Side-chain replacements in a minibinder against a CHRD domain-containing protein

The target was a CHRD domain-containing protein from Actinomadura.

Target sequence: MPLRFDGLYAEQGQTYTSFLRFFPTGEGMSASVEHDLPLEETVVSVASWLLPDHPHASRGPYSVEGNVLSFDATSKEGMVEYLGVIAPHGMELCLHSHSHINGHRAYGVYRYQRLSAS

Starting binder: SAEEVRAELEELLRDNIAFFIRKEPVDKLKLRQDVAPERAAILATEVTLLVTVDGRVYEGRVRVEPAEDNPNHIDIAIRIRNLSGGALQ

The predicted pose of the binder on its target:
């Protein structure tokens, strides 16, 4: 079971959390926010606006081949390229990111955060 | 030019504030965004914007500054206050 669509993938930093969100349409989105609330509440908040109708959010196509994820997120500033692997059951993404905006490269683990289901 | 870049930033900020108000009426939000390091100083600003959404006027106080811990990022802090009809949220 590869990529999950019923939640967000979160990589927690000290003051900011980076989120990736994927849609069955083949499009993904990204945003980084300061979290001064519990992660669960932050996930619900980000899910309310990190949507395909957002006019300026970083977004672009993704592809999955086997357990390999490739995702290109583009904003007005430029593109950030993600490449890496999907852990079993889609619970984690282990991604290398390469920002073509500023040349920065990083490795991160993005852990699945399911949106609350009734 | 620097003037053009700041004008574009203010337009983007107004659009974002309007979008956030429609989706979730938050009173504060802080975002981090990748930038080219040479653009961080140009984008740095502190402004107060007025945004009208569905006939209601909101004040958006915005601070954009280079991230302290990473020259490849800017931090965008937004505080929103509803000004219409004395019904502050």
């Amino acid at each position: 079971m590869p990529l999950r669509f019923d939640g967000l993938y979160a990589e927690q930093g000290q003051t900011y959390t980076s989120f990736l969100r994927f849609f069955p349409t083949g499009e993904g989105m990204s945003a980084s926010v300061e979290h001064d609330l519990p992660l669960e509440e932050t996930v619900v908040s980000v899910a309310s606006w990190l949507l395909p109708d957002h006019p300026h959010a970083s977004r672009g196509p993704y592809s999955v081949e086997g357990n390999v994820l490739s995702f290109d997120a583009t904003s007005k500033e430029g593109m950030v390229e993600y490449l890496g692997v999907i852990a079993p059951h889609g619970m984690e993404l282990c991604l290398h990111s390469h920002s073509h905006i500023n040349g920065h490269r990083a490795y991160g683990v993005y852990r699945y955060q399911r949106l609350s289901a009734s | 030019s620097a003037e053009e870049v700041r004008a574009e930033l203010e337009e983007l900020l107004r659009d974002n504030i309007a979008f956030f108000i429609r989706k979730e009426p938050v009173d504060k939000l802080k975002l981090r965004q990748d930038v080219a390091p040479e653009r961080a100083a140009i984008l740095a600003t502190e402004v107060t914007l007025l945004v009208t959404v569905d006939g209601r006027v909101y004040e958006g106080r915005v601070r954009v500054e280079p991230a302290e811990d990473n020259p490849n990022h800017i931090d965008i802090a937004i505080r929103i206050r509803n000004l219409s009809g004395g019904a502050l949220q």

All structures and binding outcomes here were predicted by computation, and none was measured in an assay.

The first candidate changed the binder's phenylalanine 20 to methionine, in the first helix, where the ring had rested on the target's Trp49. Given this replacement, the binder was predicted to bind about as well, so the start remained the baseline, the design to beat. Met20 made no lasting contact, which suggested that the ring had contributed little.

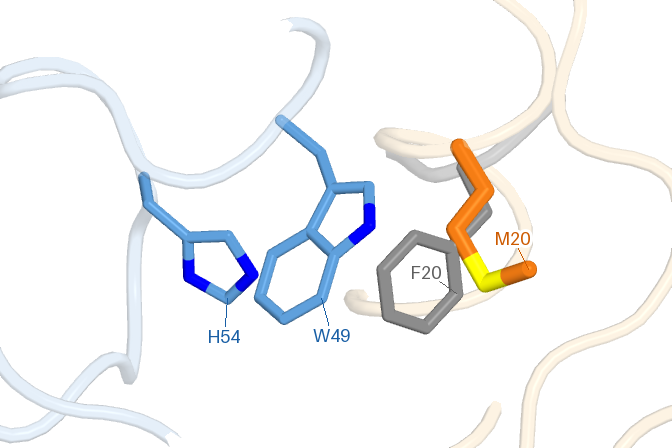
Phenylalanine 20 to methionine, with the old side chain in gray, the new one in orange, and the target's Trp49 and His54 in blue. Throughout, dashed lines are the polar contacts of just the one model drawn; some don't hold up in repeat predictions, and the text doesn't count them.

Next door, phenylalanine 19 to asparagine removed a ring that lay against the target's Trp49, Asp53, His54 and Pro55. Binding was expected to stay level with the baseline. Asn19 only grazed Trp49 and His54, so a purely hydrophobic ring had apparently gained little from this partly polar patch.

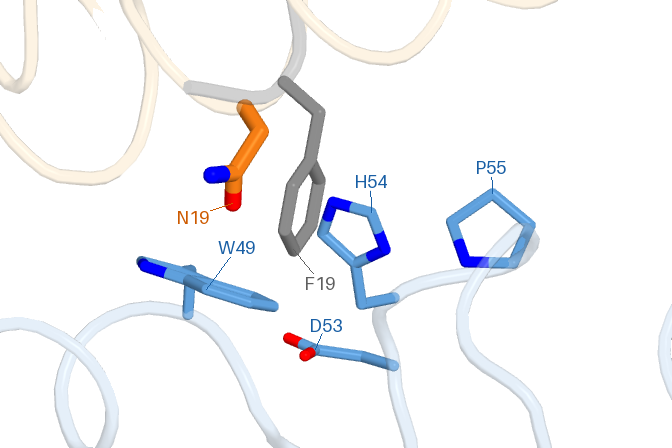
Phenylalanine 19 to asparagine, beside the target's Trp49, Asp53, His54 and Pro55.

Phenylalanine 19 to tyrosine added a hydroxyl to the same ring, facing the same patch. Predicted affinity rose sharply, and this became the baseline. Tyr19 kept the packing and formed hydrogen bonds to the target's Asp53 and the backbone of its Trp49. The ring probably mattered by holding a polar group where the shorter asparagine could not reach.

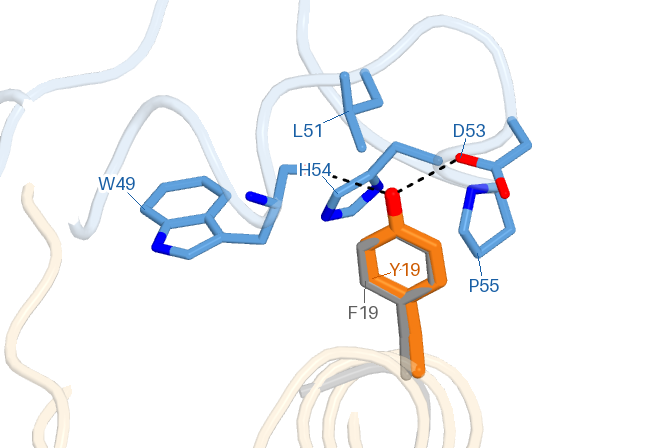
Phenylalanine 19 to tyrosine, among the target's Trp49, Leu51, Asp53, His54 and Pro55.

Earlier in that helix, leucine 12 to arginine altered a side chain touching the target's His56. With arginine, the binder was predicted to bind better, and the replacement was kept. Arg12 lay against the target's His56 and Lys76, while the binder's Asn16 gained a hydrogen bond to the target's His54. Arginine's reach toward the target's acidic Glu77 may have outweighed the like charge of Lys76.

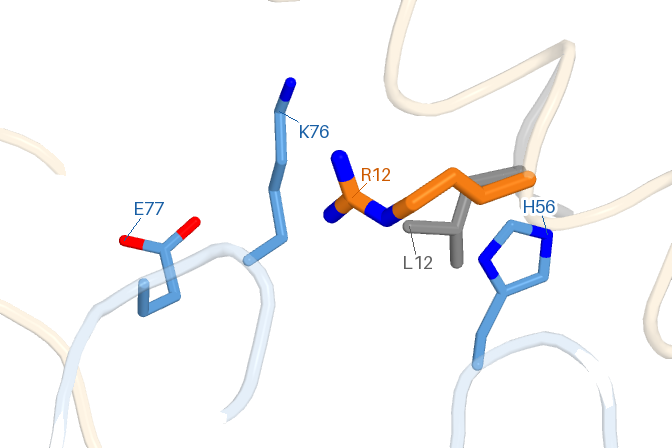
Leucine 12 to arginine, near the target's His56, Lys76 and Glu77.

Phenylalanine 20 to tyrosine revisited the ring on the target's Trp49. Binding was expected to increase, and the baseline moved again. Tyr20 kept that contact and both packed against and hydrogen-bonded to the target's His54, which gave up its bond to the binder's Asn16. Combining packing and a polar bond in one side chain likely helped.

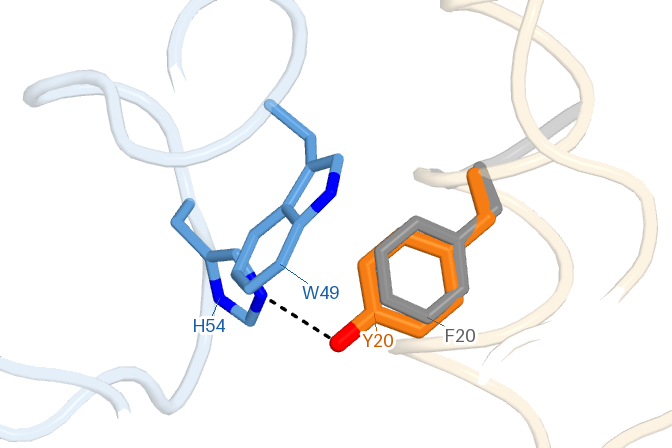
Phenylalanine 20 to tyrosine, beside the target's Trp49 and His54.

A helical turn away, asparagine 16 to phenylalanine replaced a residue now leaning on the target's His56. Modelled affinity fell, and the candidate was set aside. Phe16 settled against the target's His54, and the binder's Tyr20 lost its hydrogen bond there, so the rings may have competed for that histidine.

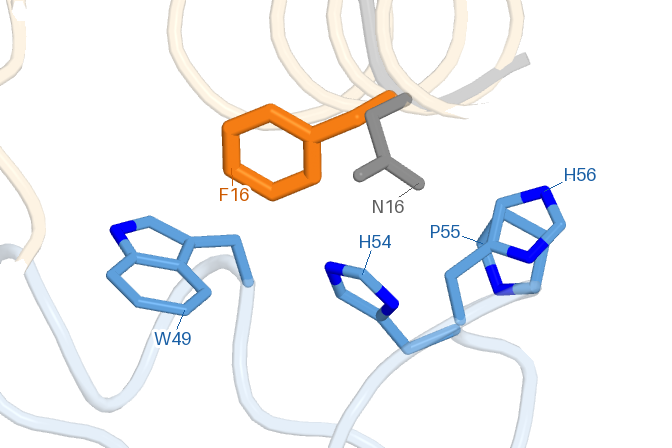
Asparagine 16 to phenylalanine, with the target's Trp49, His54, Pro55 and His56.

In the binder's first strand, leucine 29 to valine shortened a side chain touching the target's Trp49. The binder was predicted to bind much as before, and leucine stayed. Val29 hardly reached the tryptophan, suggesting that this contact was dispensable.

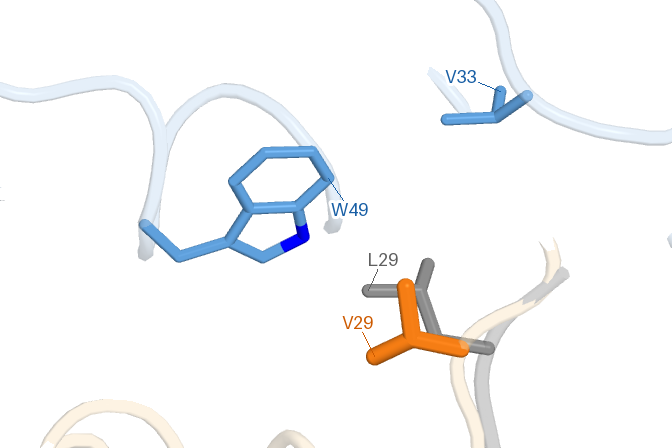
Leucine 29 to valine, near the target's Val33 and Trp49.

The next candidate combined asparagine 16 to phenylalanine, tyrosine 19 to serine, proline 25 to alanine and aspartate 34 to glutamine. On the target, the asparagine had touched His56, the tyrosine had gripped the Trp49 patch, the loop proline had skimmed Ser48, and the strand aspartate had met Ser99 and Ile101. Binding was expected to decrease greatly, and nothing was kept. Ser19 touched only the target's Pro55, although Gln34 hydrogen-bonded to its Ser99 and Asn102. Losing Tyr19 was a plausible cause, but was not isolated.

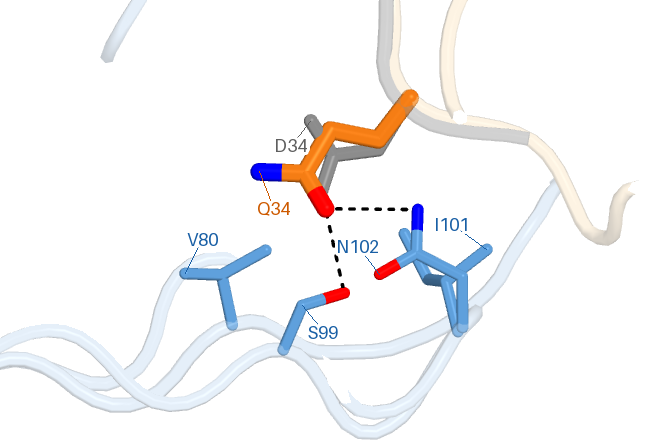
Aspartate 34 to glutamine, among the target's Val80, Ser99, Ile101 and Asn102.

Another took arginine 12 to valine, aspartate 15 to leucine, tyrosine 19 to isoleucine and, in the second helix, arginine 39 to isoleucine. The arginines had formed salt bridges with the target's Glu77, the aspartate had bonded to its His56, and the tyrosine to its Trp49 and Asp53. Computed affinity fell steeply, and the baseline stood. The binder could not be placed reliably, perhaps because hydrophobic side chains could not satisfy those polar partners.

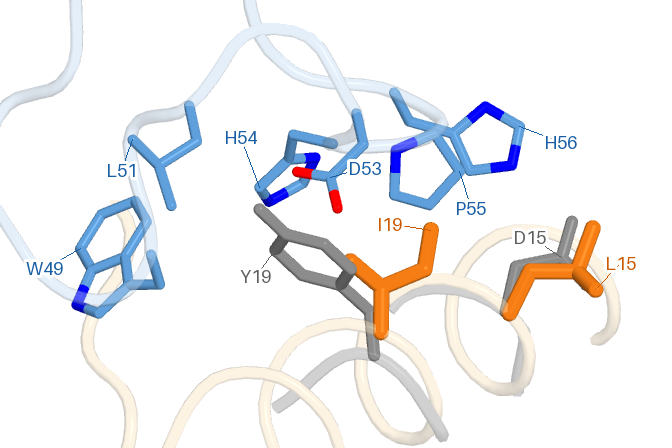
Tyrosine 19 to isoleucine and aspartate 15 to leucine, overlaid on the baseline's pose near the target's Trp49, Asp53 and His56.

Then came tyrosine 19 to serine, tyrosine 20 to leucine, arginine 39 to leucine and leucine 50 to proline. The tyrosines had covered the target's Trp49 and His54, the arginine had paired with its Glu77, and the binder's Leu50 had no stable contact. This candidate was predicted to bind far worse and was dropped. Its position on the target was uncertain. Besides the loss of polar groups, proline might have disrupted the binder's second strand.

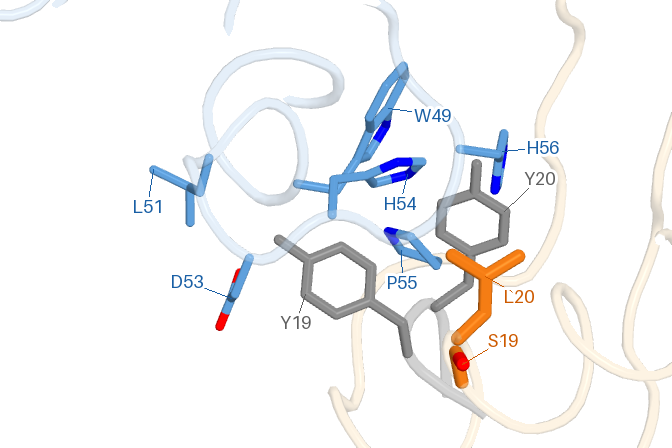
Tyrosine 19 to serine and tyrosine 20 to leucine, with the target's Trp49, Asp53 and His54.

Outside the helices, proline 25 to tyrosine accompanied lysine 30 to glutamate, valine 35 to tyrosine and asparagine 72 to leucine. The proline had brushed the target's Ser48, the lysine had paired with its Glu34 through backbone and charge, and the others had made backbone hydrogen bonds to its Asn102. Binding was expected to drop far below the baseline, which was retained. No dependable arrangement emerged, though repulsion between the new glutamate and the target's Glu34 could have contributed.

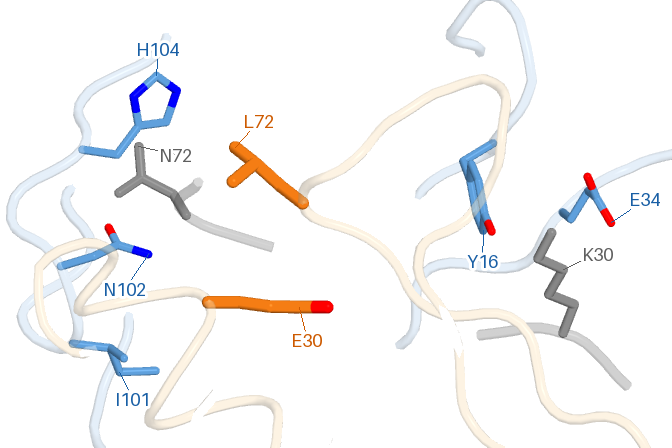
Lysine 30 to glutamate and asparagine 72 to leucine, overlaid on the baseline's pose near the target's Glu34, Asn102 and His104.

Arginine 63 to lysine changed a third-strand residue lying away from the target. Predicted affinity held steady, and arginine stayed. Lysine likewise found no partner and preserved the charge, which probably explained the indifference.

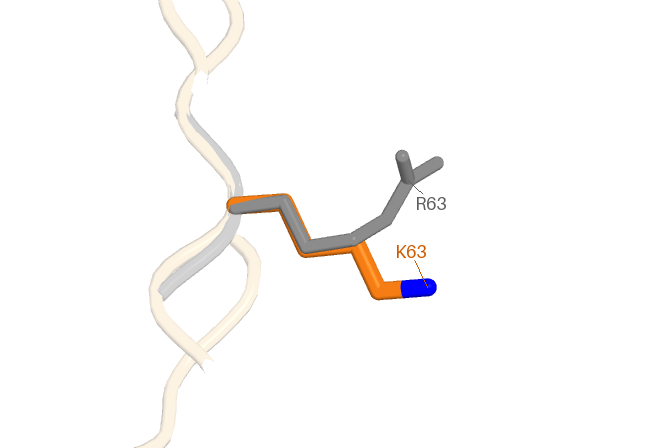
Arginine 63 to lysine, with no target residue near enough to show.

In the first strand, arginine 32 to tyrosine replaced a residue that lay on the target's Tyr16 and paired backbones with its Ser32. The binder was predicted to bind worse, so the baseline remained. Tyr32 preserved those interactions and added packing against Ser32, leaving the decline unexplained by the contacts.

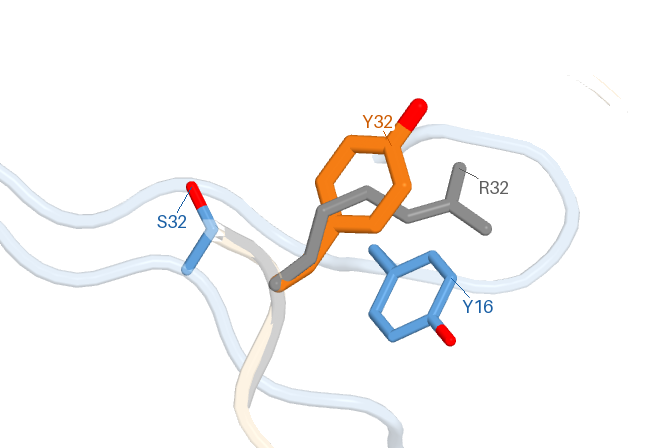
Arginine 32 to tyrosine, beside the target's Tyr16 and Ser32.

A further candidate joined asparagine 16 to phenylalanine, tyrosine 20 to leucine, proline 25 to alanine and histidine 73 to phenylalanine. The asparagine had touched the target's His56, the tyrosine its Trp49 and His54, and the proline, faintly, its Ser48. The histidine, in the fourth strand, had no regular partner. Binding was expected to increase, and all four were carried forward.

Phe16, Leu20 and Ala25 now gathered around the target's Trp49, with Phe16 also on its His54, while Phe73 just reached its His104. Phe16 alone had been unfavorable beside Tyr20, so the smaller leucine may have made room for it, but no single replacement could be credited.

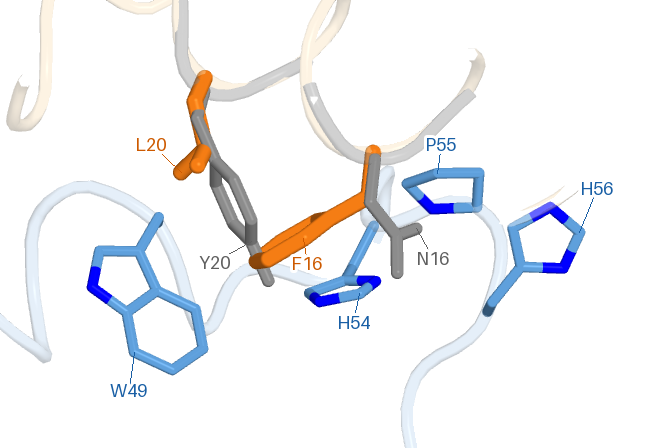
Asparagine 16 to phenylalanine and tyrosine 20 to leucine, with the target's Trp49, His54, Pro55 and His56.

Arginine 32 to valine returned to the strand position facing the target's Tyr16 and Ser32. Modelled affinity was essentially unchanged, and arginine was retained. Val32 touched both and kept the backbone pairing, so a small, strand-friendly side chain seemed sufficient.

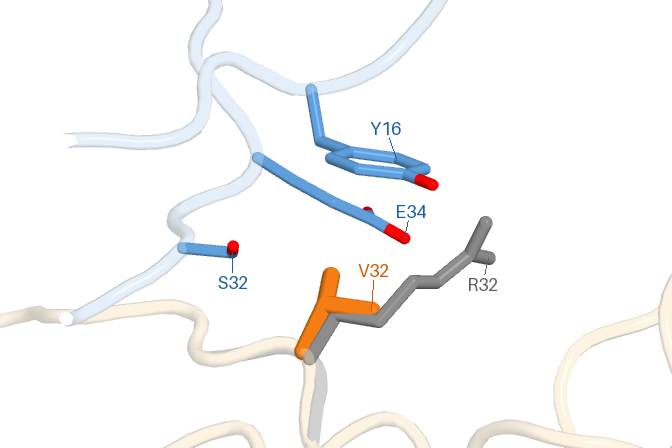
Arginine 32 to valine, near the target's Tyr16, Ser32 and Glu34.

Phenylalanine 16 to leucine came with lysine 23 to asparagine, valine 35 to alanine and asparagine 72 to aspartate. The ring had covered the target's Trp49 and His54, the lysine had touched its Leu51 and formed a salt bridge with its Asp53, and the others had bonded to its Asn102. This binder was predicted to bind worse and was not kept. Leu16 lost the tryptophan, Asn23 the salt bridge and Ala35 the backbone bond. Together these losses probably outweighed a new hydrogen bond from Asp72 to the target's His104.

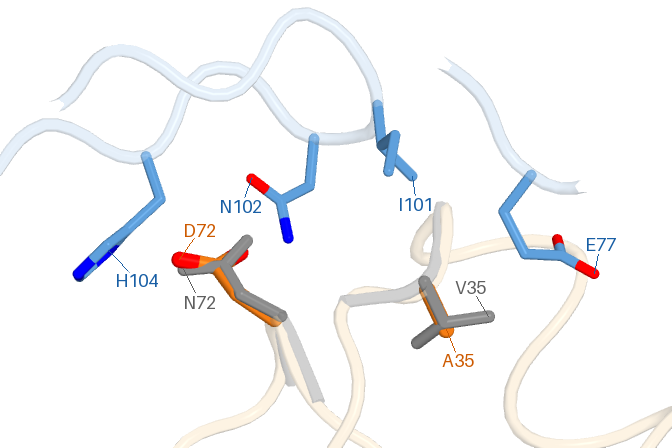
Asparagine 72 to aspartate and valine 35 to alanine, near the target's Glu77, Ile101, Asn102 and His104.

The best design overall carried Arg12, Phe16, Tyr19, Leu20, Ala25 and Phe73. It was predicted to bind far better than the start, with a confidently modelled interface.

Final binder: SAEEVRAELEERLRDFIAYLIRKEAVDKLKLRQDVAPERAAILATEVTLLVTVDGRVYEGRVRVEPAEDNPNFIDIAIRIRNLSGGALQ

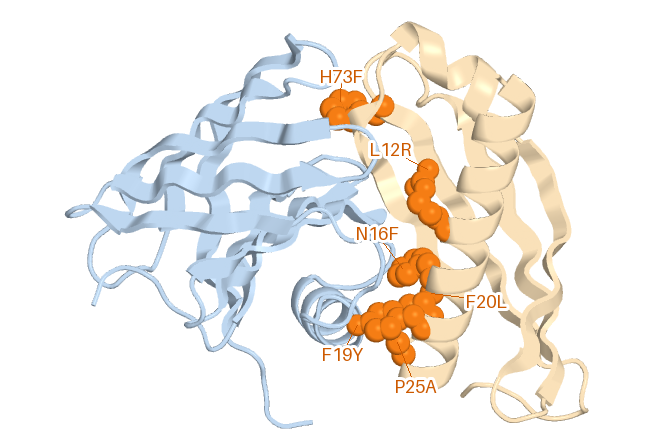
The final complex, with the target in pale blue, the binder in pale orange and side chains differing from the start as orange spheres.

Above all, the predictions favored tyrosine at binder position 19, packing against and hydrogen-bonding to the target's Trp49 and Asp53. They also favored arginine at 12, and either Tyr20 with Asn16 or, better, Phe16 and Leu20 alongside Ala25 and Phe73. Supporting contacts, never tested singly, linked the binder's Asp15, Lys23 and Arg39 to the target's His56, Asp53 and Glu77 respectively, while the binder's first strand paired with the target's Ser32 and Glu34.

The predictions tolerated valine at binder positions 29 and 32 and lysine at 63. They disfavored tyrosine at 32, Phe16 beside Tyr20, and combinations that stripped away polar contacts, placed like charges together or put proline in a strand.